The target is a peptidase S24/S26A/S26B/S26C domain-containing protein from Bacteroidaceae.

Target sequence: MKTNLLAFKVTGDSMDDGTRSSFEPGDKLIVQPFSIGDFRNSIGNDLNSFWVIEMKKGVLVRQIVEYANDTIKCHPLNSSEQYTDTFIEIENIVKMYRVMQLQRKPIRYGE

Starting antibody Fv, numbered sequentially along each chain: VH: QITLKESGPTLVKPTQTLTLTCTFSGFSLSSDEFGASWIRQPPGKALEWLASILGNNIKAYNPSLKSRLTVTKDTSKNQVVLTMTNMDPVDTATYYCARATDSGFGYWGQGTLVTVSS VL: DIQMTQSPSSLSTSVGDRVTITCRASQDISNDVAWYQQKPGKAPKLLIYDASKLQSGVASRFSGSGSGTDFTFTISSLQPEDVATYFCQQYKDNTDTFGQGTKLEIK

Computed backbone of the complex, before any changes:
């Protein structure tokens, strides 16, 4: 079976905590797709990792901090009031992508 | 308290382009949990979904109307904009914006009646 | 294209009666169904989502059931304030389709 890495452009600020290690709008994430079955089998041993979560009506970028009862606890790094930890049942997820690498270029003068 | 408010013309002439704006309060369009939809309702008739703009700027359109519709967002103004070309009297309806999530439409604007007549 | 066939188109019954409204999807939509109440001159109000989950702040006399293609909305004991038009909606994938509505009146 082939393992193809994909590029994902960050468009929201939910993972921007103001540090260089967080994800800013415009950042590129190199992601590995996971089947839902592989995700279920691995996430219990991979907590606190970063994921792109494809839902029917949106795409989220979150840290997964808990897994129990086929439900993941999703943590946004941005601490502003509009963002809180949320719980997502795995049956409601279309696709999971594990974040493997952050790619960012410095902002250039005149932008 | 998430609220939505539609704005735009209430009267347009046939063949003109309609532009409607939905202004969000209590929710930032920079959020990746963002989703907004436009739904219309002709007087006394059923609701008809028009378009959605979702998280990560994913867009979807009613297939029967797709060639006439454009949905965009302006994050700096916290607004979503619908453009519908070549208006016709059959397009007379109340136009709603609503927040789109995986759990249906929990938040709706009050709606704006758009009349298309010569 | 997913069609939602809602029945009945209108219903007149008495306060305290059990009301049942159905929607049939043209294909399997799992549990991706919502039910709305709309009063004249007002925007629709979400009552039920994911076929059977009650929206926050909605009275417990409203309920939903079903999976796949056949869905049912129920008012266990009709109240005077429940006079409205009710709509089902599918939201499988990122498209949406509404049923034609059911006008509910009290005799």
């Amino acid at each position: 079976m082939k393992t193809n890495l994909l590029a994902f452009k960050v468009t929201g600020d939910s993972m921007d905590d103001g540090t260089r290690s967080s994800f800013e709008p415009g950042d590129k994430l190199i992601v590995q797709p996971f089947s839902i079955g592989d995700f279920r089998n691995s996430i219990g041993n991979d907590l606190n990792s970063f994921w792109v979560i494809e839902m029917k009506k949106g795409v989220l970028v979150r840290q997964i901090v808990e897994y129990a009862n086929d439900t993941i606890k999703c943590h946004p790094l941005n601490s502003s009031e509009q963002y809180t930890d949320t719980f997502i049942e795995i049956e409601n997820i279309v696709k999971m992508y594990r974040v493997m690498q952050l790619q960012r270029k410095p902002i250039r003068y005149g932008e | 308290q998430i609220t939505l408010k539609e704005s735009g013309p209430t009267l347009v002439k046939p063949t003109q382009t309609l532009t409607l704006t939905c202004t969000f309060s209590g929710f930032s369009l920079s959020s990746d949990e963002f989703g907004a939809s436009w739904i219309r309702q002709p007087p006394g008739k059923a609701l008809e979904w028009l378009a959605s703009i979702l998280g990560n700027n994913i867009k979807a359109y009613n297939p029967s109307l797709k060639s006439r519709l454009t949905v965009t967002k302006d994050t700096s103004k916290n607004q979503v904009v619908l453009t519908m070309t070549n208006m016709d009297p059959v397009d007379t309806a109340t136009y709603y914006c609503a927040r789109a999530t995986d759990s249906g439409f929990g938040y709706w604007g009050q709606g704006t009646l758009v009349t298309v007549s010569s | 294209d997913i069609q939602m066939t809602q029945s009945p188109s209108s219903l007149s019954t008495s306060v305290g009666d059990r009301v049942t409204i159905t929607c049939r999807a043209s294909q399997d939509i799992s549990n991706d169904v919502a039910w709305y109440q709309q009063k004249p001159g007002k925007a629709p109000k979400l009552l039920i989502y994911d076929a059977s989950k009650l929206q926050s702040g909605v009275a417990s006399r409203f309920s939903g059931s079903g999976s796949g293609t056949d869905f049912t909305f129920t008012i266990s004991s009709l109240q005077p304030e429940d006079v409205a038009t009710y709509f089902c909606q599918q939201y499988k994938d990122n498209t949406d389709t509404f049923g034609q509505g059911t006008k509910l009146e009290i005799k």

Nothing here has been assayed: the structures and the effects on binding are all computed predictions.

## Round 1: light-chain K53H

How does light-chain K53H affect affinity for the target? Predicted affinity rises sharply, and this variant becomes the incumbent, the design that later replacements build on.

The original lysine, in CDR-L2, only grazes target E89. Histidine hydrogen-bonds to E89 and rests against target F87, so a compact polar ring seems to suit this pairing of an acid and an aromatic residue. The pose also shifts, which may contribute. Heavy-chain G26 takes over from S28 in making a backbone hydrogen bond to target Q82, heavy-chain D32 gains hydrogen bonds to target T11, and heavy-chain S31 leaves target Y83.

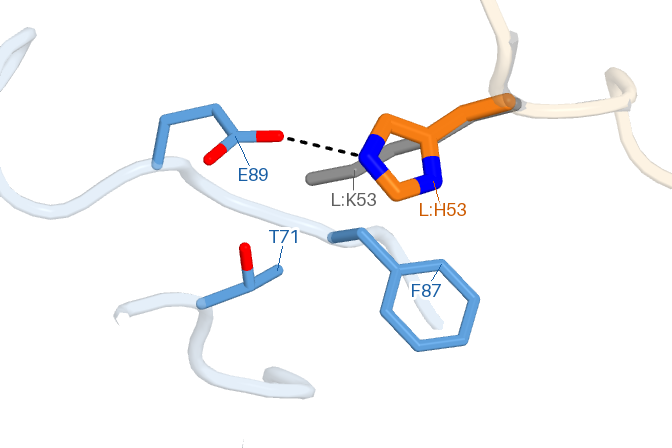
Light-chain K53H near target T71, F87 and E89, with the old binder laid onto the new pose, the old side chain gray, the new one orange and target residues blue. These views use one predicted model apiece and draw its polar contacts as dashes; the description keeps to bonds found in a majority of the models.

## Round 2: heavy-chain G26E

Does heavy-chain G26E cost us anything in binding? Yes, the predicted loss is large, and the incumbent stays.

Glycine at this CDR-H1 position hydrogen-bonds to target Q82 through its backbone, whereas glutamate hardly reaches Q82. Heavy-chain N56 also loses its hydrogen bond to the backbone of target K56. The loop may depend on a shape that glycine adopts more easily than other residues.

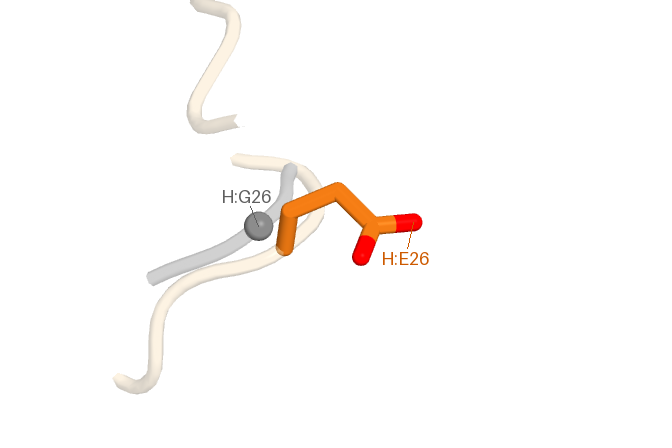
Heavy-chain G26E, with no target residue close enough to draw.

## Round 3: light-chain H53G

What affinity change should we expect from light-chain H53G? A large predicted decrease, so histidine stays.

Glycine removes the ring that lies against target F87 and hydrogen-bonds to target E89. Losing those contacts is a plausible cause, though the variant cannot be placed reliably on the target.

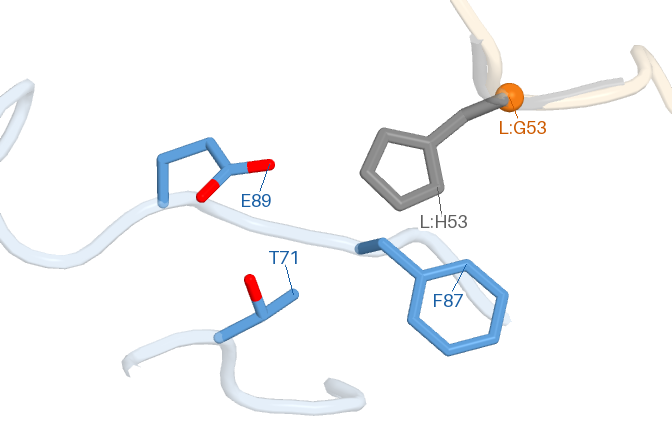
Light-chain H53G laid onto the earlier design's pose, near target T71, F87 and E89.

## Round 4: light-chain S30E

Does light-chain S30E reduce affinity? Yes, it is predicted to, and the replacement is dropped.

Serine at this CDR-L1 position hydrogen-bonds to target E91. Glutamate instead brings a negative charge close to that same acid, making repulsion the likely explanation.

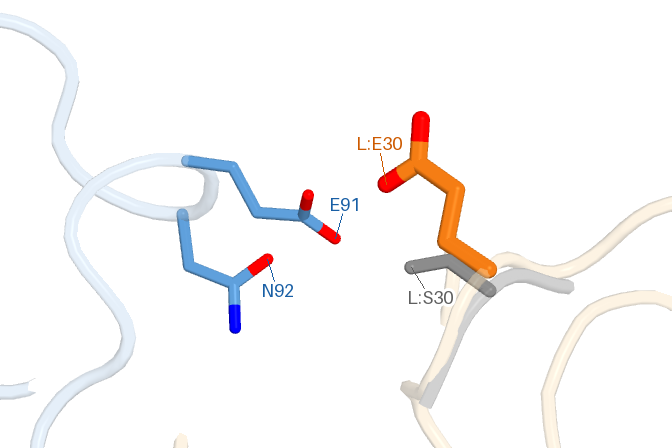
Light-chain S30E beside target E91 and N92.

## Round 5: heavy-chain E33D

What does heavy-chain E33D do to affinity? Computed affinity falls steeply, and the incumbent keeps its glutamate.

This CDR-H1 residue forms a salt bridge with target R62, hydrogen-bonds to target S14 and lies against target L60. Aspartate carries the same charge but is one methylene shorter, so it may not reach these partners together. The variant has no dependable pose in which to check that idea.

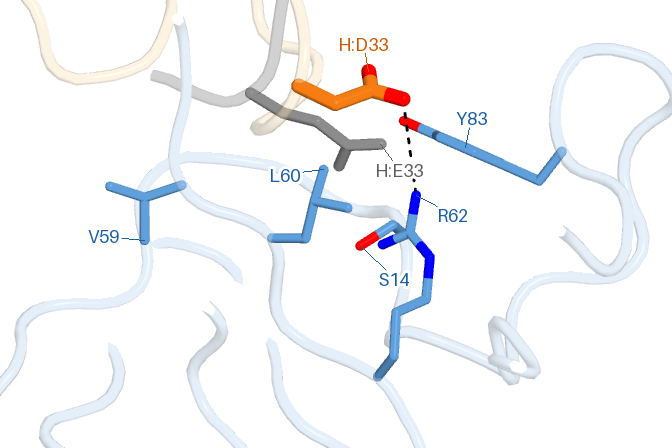
Heavy-chain E33D among target S14, V59, L60, R62 and Y83.

## Round 6: light-chain D93Q

Is there a binding cost to light-chain D93Q? No, predicted binding holds, but without a gain the incumbent stays.

Either residue at this CDR-L3 position only brushes target K56 and K57, which may be why the negative charge is dispensable. Elsewhere, light-chain N31 gains a hydrogen bond to target E89 as light-chain H53 loses its own, and the backbone of light-chain Y91 bonds to target K56.

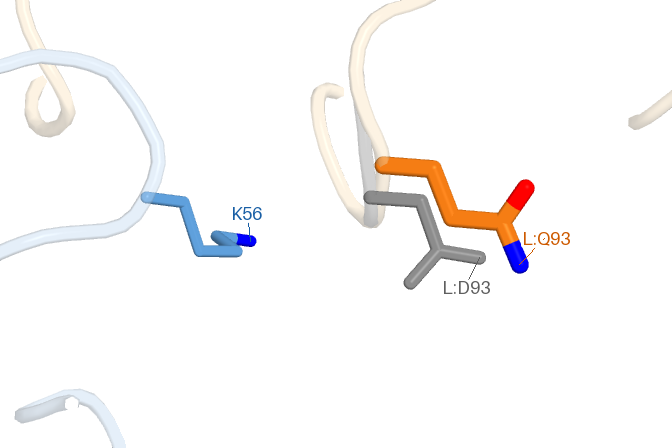
Light-chain D93Q near target K56.

## Round 7: heavy-chain G26S

What is the expected affinity change for heavy-chain G26S? A large computed decrease, so glycine remains.

Serine preserves the backbone hydrogen bond to target Q82, but other contacts give way. Heavy-chain F34 comes off target Y83, heavy-chain R99 loses its hydrogen bond to target Q82, and heavy-chain Y107 no longer rests on Q82. Together with the glutamate result, this suggests that even a small side chain here disturbs how the heavy chain sits.

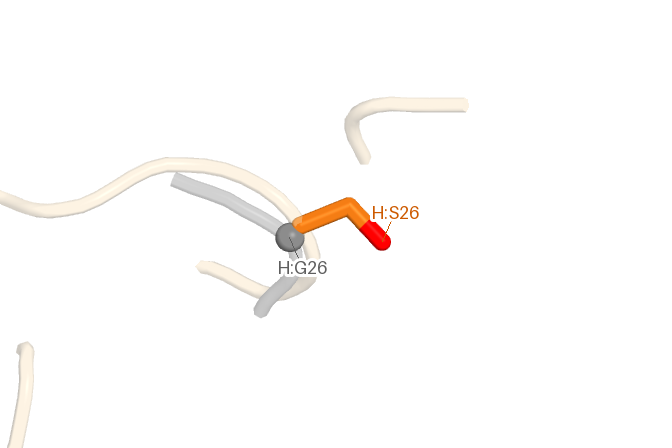
Heavy-chain G26S, with no target residue near enough to show.

## Round 8: heavy-chain D102K

Does heavy-chain D102K weaken binding? Yes, by a wide margin in the prediction, and the incumbent stands.

This CDR-H3 aspartate nestles against target M55 and K57 and hydrogen-bonds to the backbone of target K56 and K57. Lysine's side chain cannot accept hydrogen bonds, and it would put a positive charge beside those target lysines. Either could matter, but no trustworthy bound arrangement emerges for the variant.

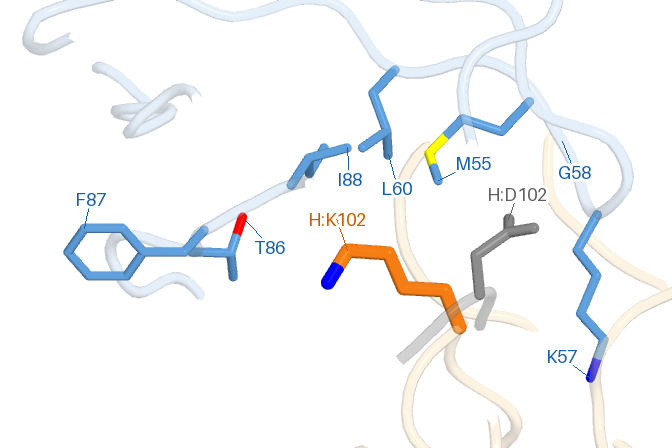
Heavy-chain D102K with nearby target residues including M55, K57, L60 and F87.

## Round 9: heavy-chain D102P

How does affinity respond to heavy-chain D102P? Modelled affinity drops sharply, and aspartate is retained.

Proline removes the carboxylate that engages the backbone of target K56 and K57, and its ring restricts the shapes CDR-H3 can take. The variant's pose is too uncertain to separate lost bonding from a distorted loop.

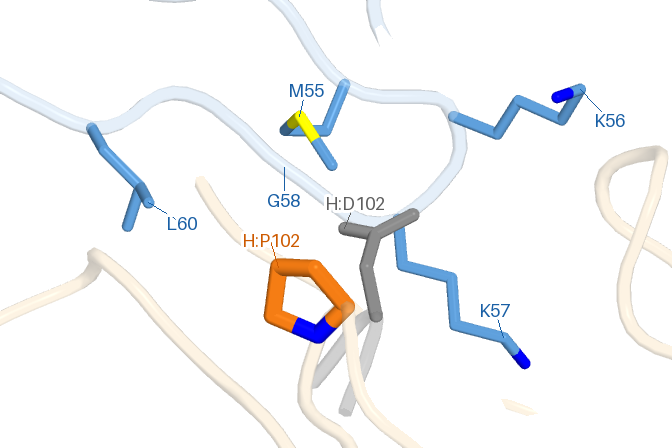
Heavy-chain D102P beside target M55, K56, K57, G58 and L60.

## Round 10: light-chain S30N

Do we give up any binding with light-chain S30N? No, binding is predicted to stay about level, and the incumbent keeps serine.

Asparagine hydrogen-bonds to target E91 just as serine does. Both are neutral and polar, which fits the idea that glutamate's trouble here comes from its charge.

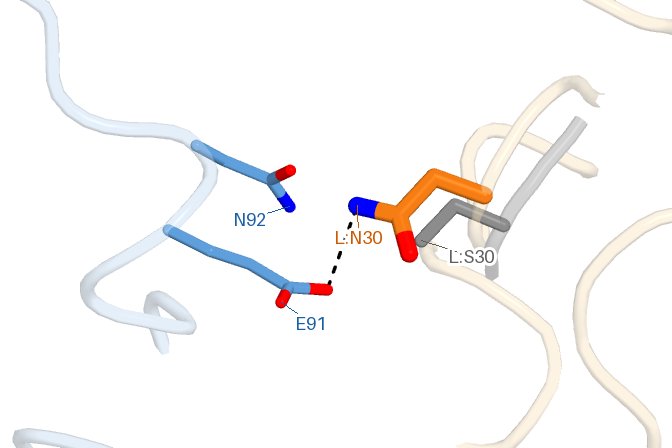
Light-chain S30N next to target E91 and N92.

## Round 11: heavy-chain D102L

What change in affinity is expected for heavy-chain D102L? A predicted decrease, milder than with lysine or proline, and the incumbent is unchanged.

Leucine keeps the packing against target M55 and K57 and adds target L60, but it cannot make aspartate's hydrogen bonds to the target backbone. Elsewhere, heavy-chain N56 settles against target K57 and G58, and light-chain S30 against target E89. Hydrogen bonds disappear between heavy-chain G26 and target Q82, heavy-chain D32 and target T11, and light-chain Y49 and the backbone of target F87. The extra packing apparently does not repay the lost polar contacts.

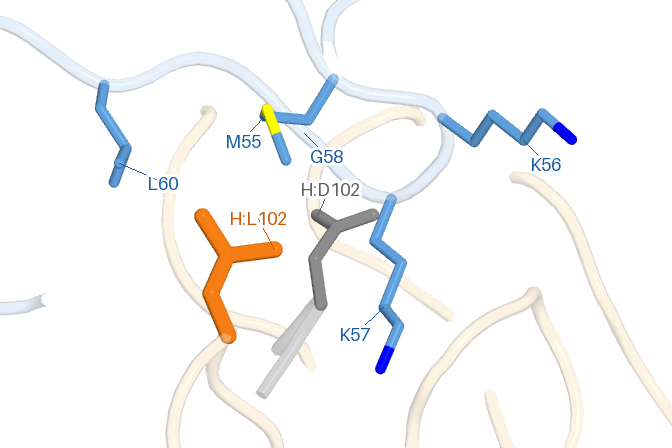
Heavy-chain D102L among target M55, K56, K57, G58 and L60.

## Round 12: light-chain S30T

Does light-chain S30T lower affinity? No, it leaves predicted affinity about as it is, and serine carries forward.

Threonine has a hydroxyl too, yet it makes only glancing contact with target E91. Serine's hydrogen bond therefore looks optional, and avoiding a negative charge seems to matter more.

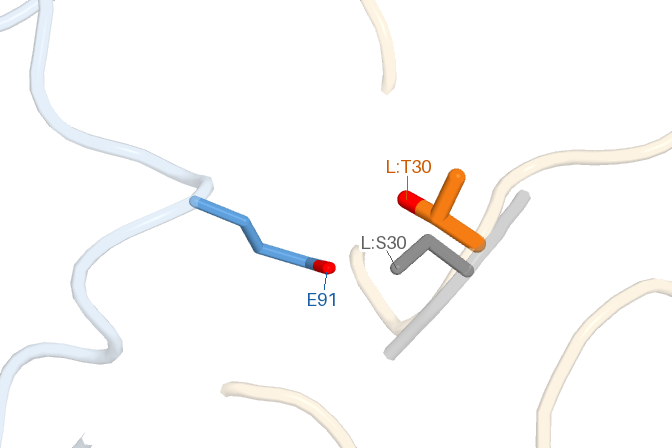
Light-chain S30T beside target E91.

## Round 13: heavy-chain S31W

What effect does heavy-chain S31W have on affinity? Predicted affinity falls a long way, so the replacement is set aside.

This CDR-H1 serine only skims target T11 and G12, but light contact need not mean spare room. Tryptophan may be too bulky to fit beside that target loop, although without a reliable pose a clash remains a guess.

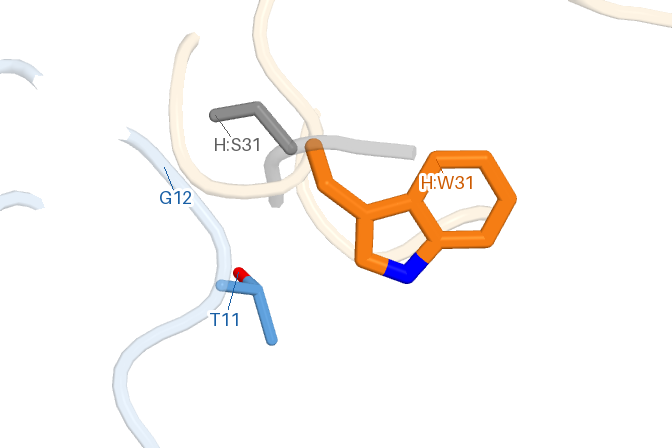
Heavy-chain S31W near target T11 and G12.

## Round 14: heavy-chain T101D

Does heavy-chain T101D cost us any binding? No, it gains predicted binding, and it joins light-chain K53H in a new incumbent.

Threonine and aspartate both make only marginal contact with target K57 from this CDR-H3 position, so direct contacts do not explain the gain. Nearby, heavy-chain R99 adds a hydrogen bond to the backbone of target Q82. Aspartate might adjust the loop, or be drawn toward the target's lysines from a distance.

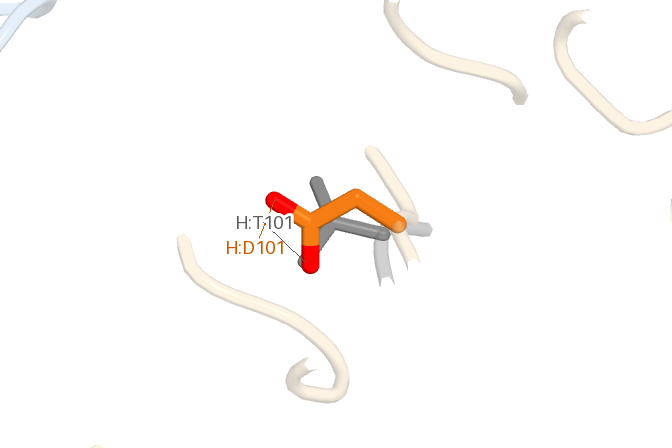
Heavy-chain T101D, with no target residue close enough to appear.

## Round 15: heavy-chain E33D

With heavy-chain D101 in place, what affinity change should we expect from heavy-chain E33D? Again a large predicted decrease, and the incumbent stays.

Glutamate still engages target S14, L60 and R62 in the incumbent, while the aspartate variant again lacks a convincing pose. The same outcome in both backgrounds supports the inference that reach matters here.

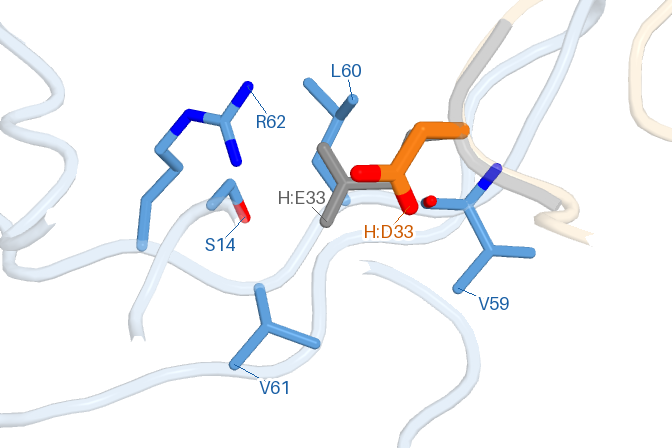
Heavy-chain E33D with target S14, V59, L60, V61 and R62.

## What the predictions favor

The best design overall is light-chain K53H + heavy-chain T101D. It is predicted to bind far better than the start, and its interface is modelled with confidence.

Final sequence: VH: QITLKESGPTLVKPTQTLTLTCTFSGFSLSSDEFGASWIRQPPGKALEWLASILGNNIKAYNPSLKSRLTVTKDTSKNQVVLTMTNMDPVDTATYYCARADDSGFGYWGQGTLVTVSS VL: DIQMTQSPSSLSTSVGDRVTITCRASQDISNDVAWYQQKPGKAPKLLIYDASHLQSGVASRFSGSGSGTDFTFTISSLQPEDVATYFCQQYKDNTDTFGQGTKLEIK

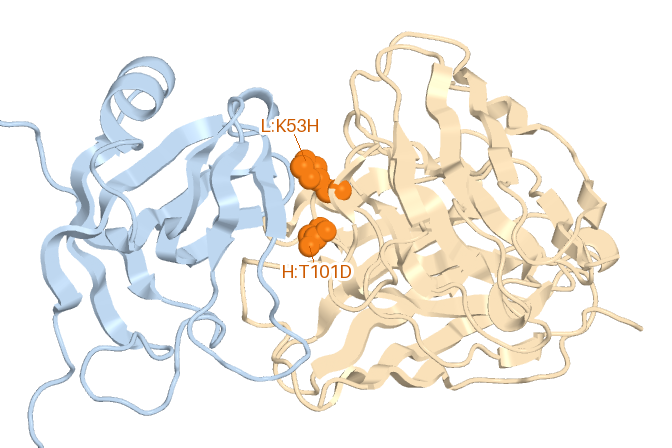
The whole final complex, with the target pale blue, the binder pale orange and the side chains that differ from the start as orange spheres.

On the heavy chain, the predictions favor precisely placed acids. Position 33 needs glutamate's length, apparently to span target S14, L60 and R62. Position 102 does best with aspartate against the backbone of target K56 and K57, and aspartate also helps at 101 for less certain reasons. Glycine is preferred at 26, where the backbone meets target Q82. Heavy-chain D32 at target T11, heavy-chain L54 to N56 at target K57, and heavy-chain R99 and Y107 at target Q82 also support the modelled interface, though no replacement tests them.

On the light chain, the predictions favor histidine at 53, beside target F87 and E89. Its ring packing may be the more important part, since predicted binding holds when light-chain N31 takes over the hydrogen bond to E89. Light-chain position 30 accepts the small neutral polar residues serine, asparagine and threonine, and 93 tolerates aspartate or glutamine.

The predictions argue against a negative charge at light-chain 30, and against lysine or glycine at light-chain 53. On the heavy chain, they disfavor adding a side chain at 26, tryptophan's bulk at 31, shortening the acid at 33, and trading aspartate at 102 for lysine, proline or leucine.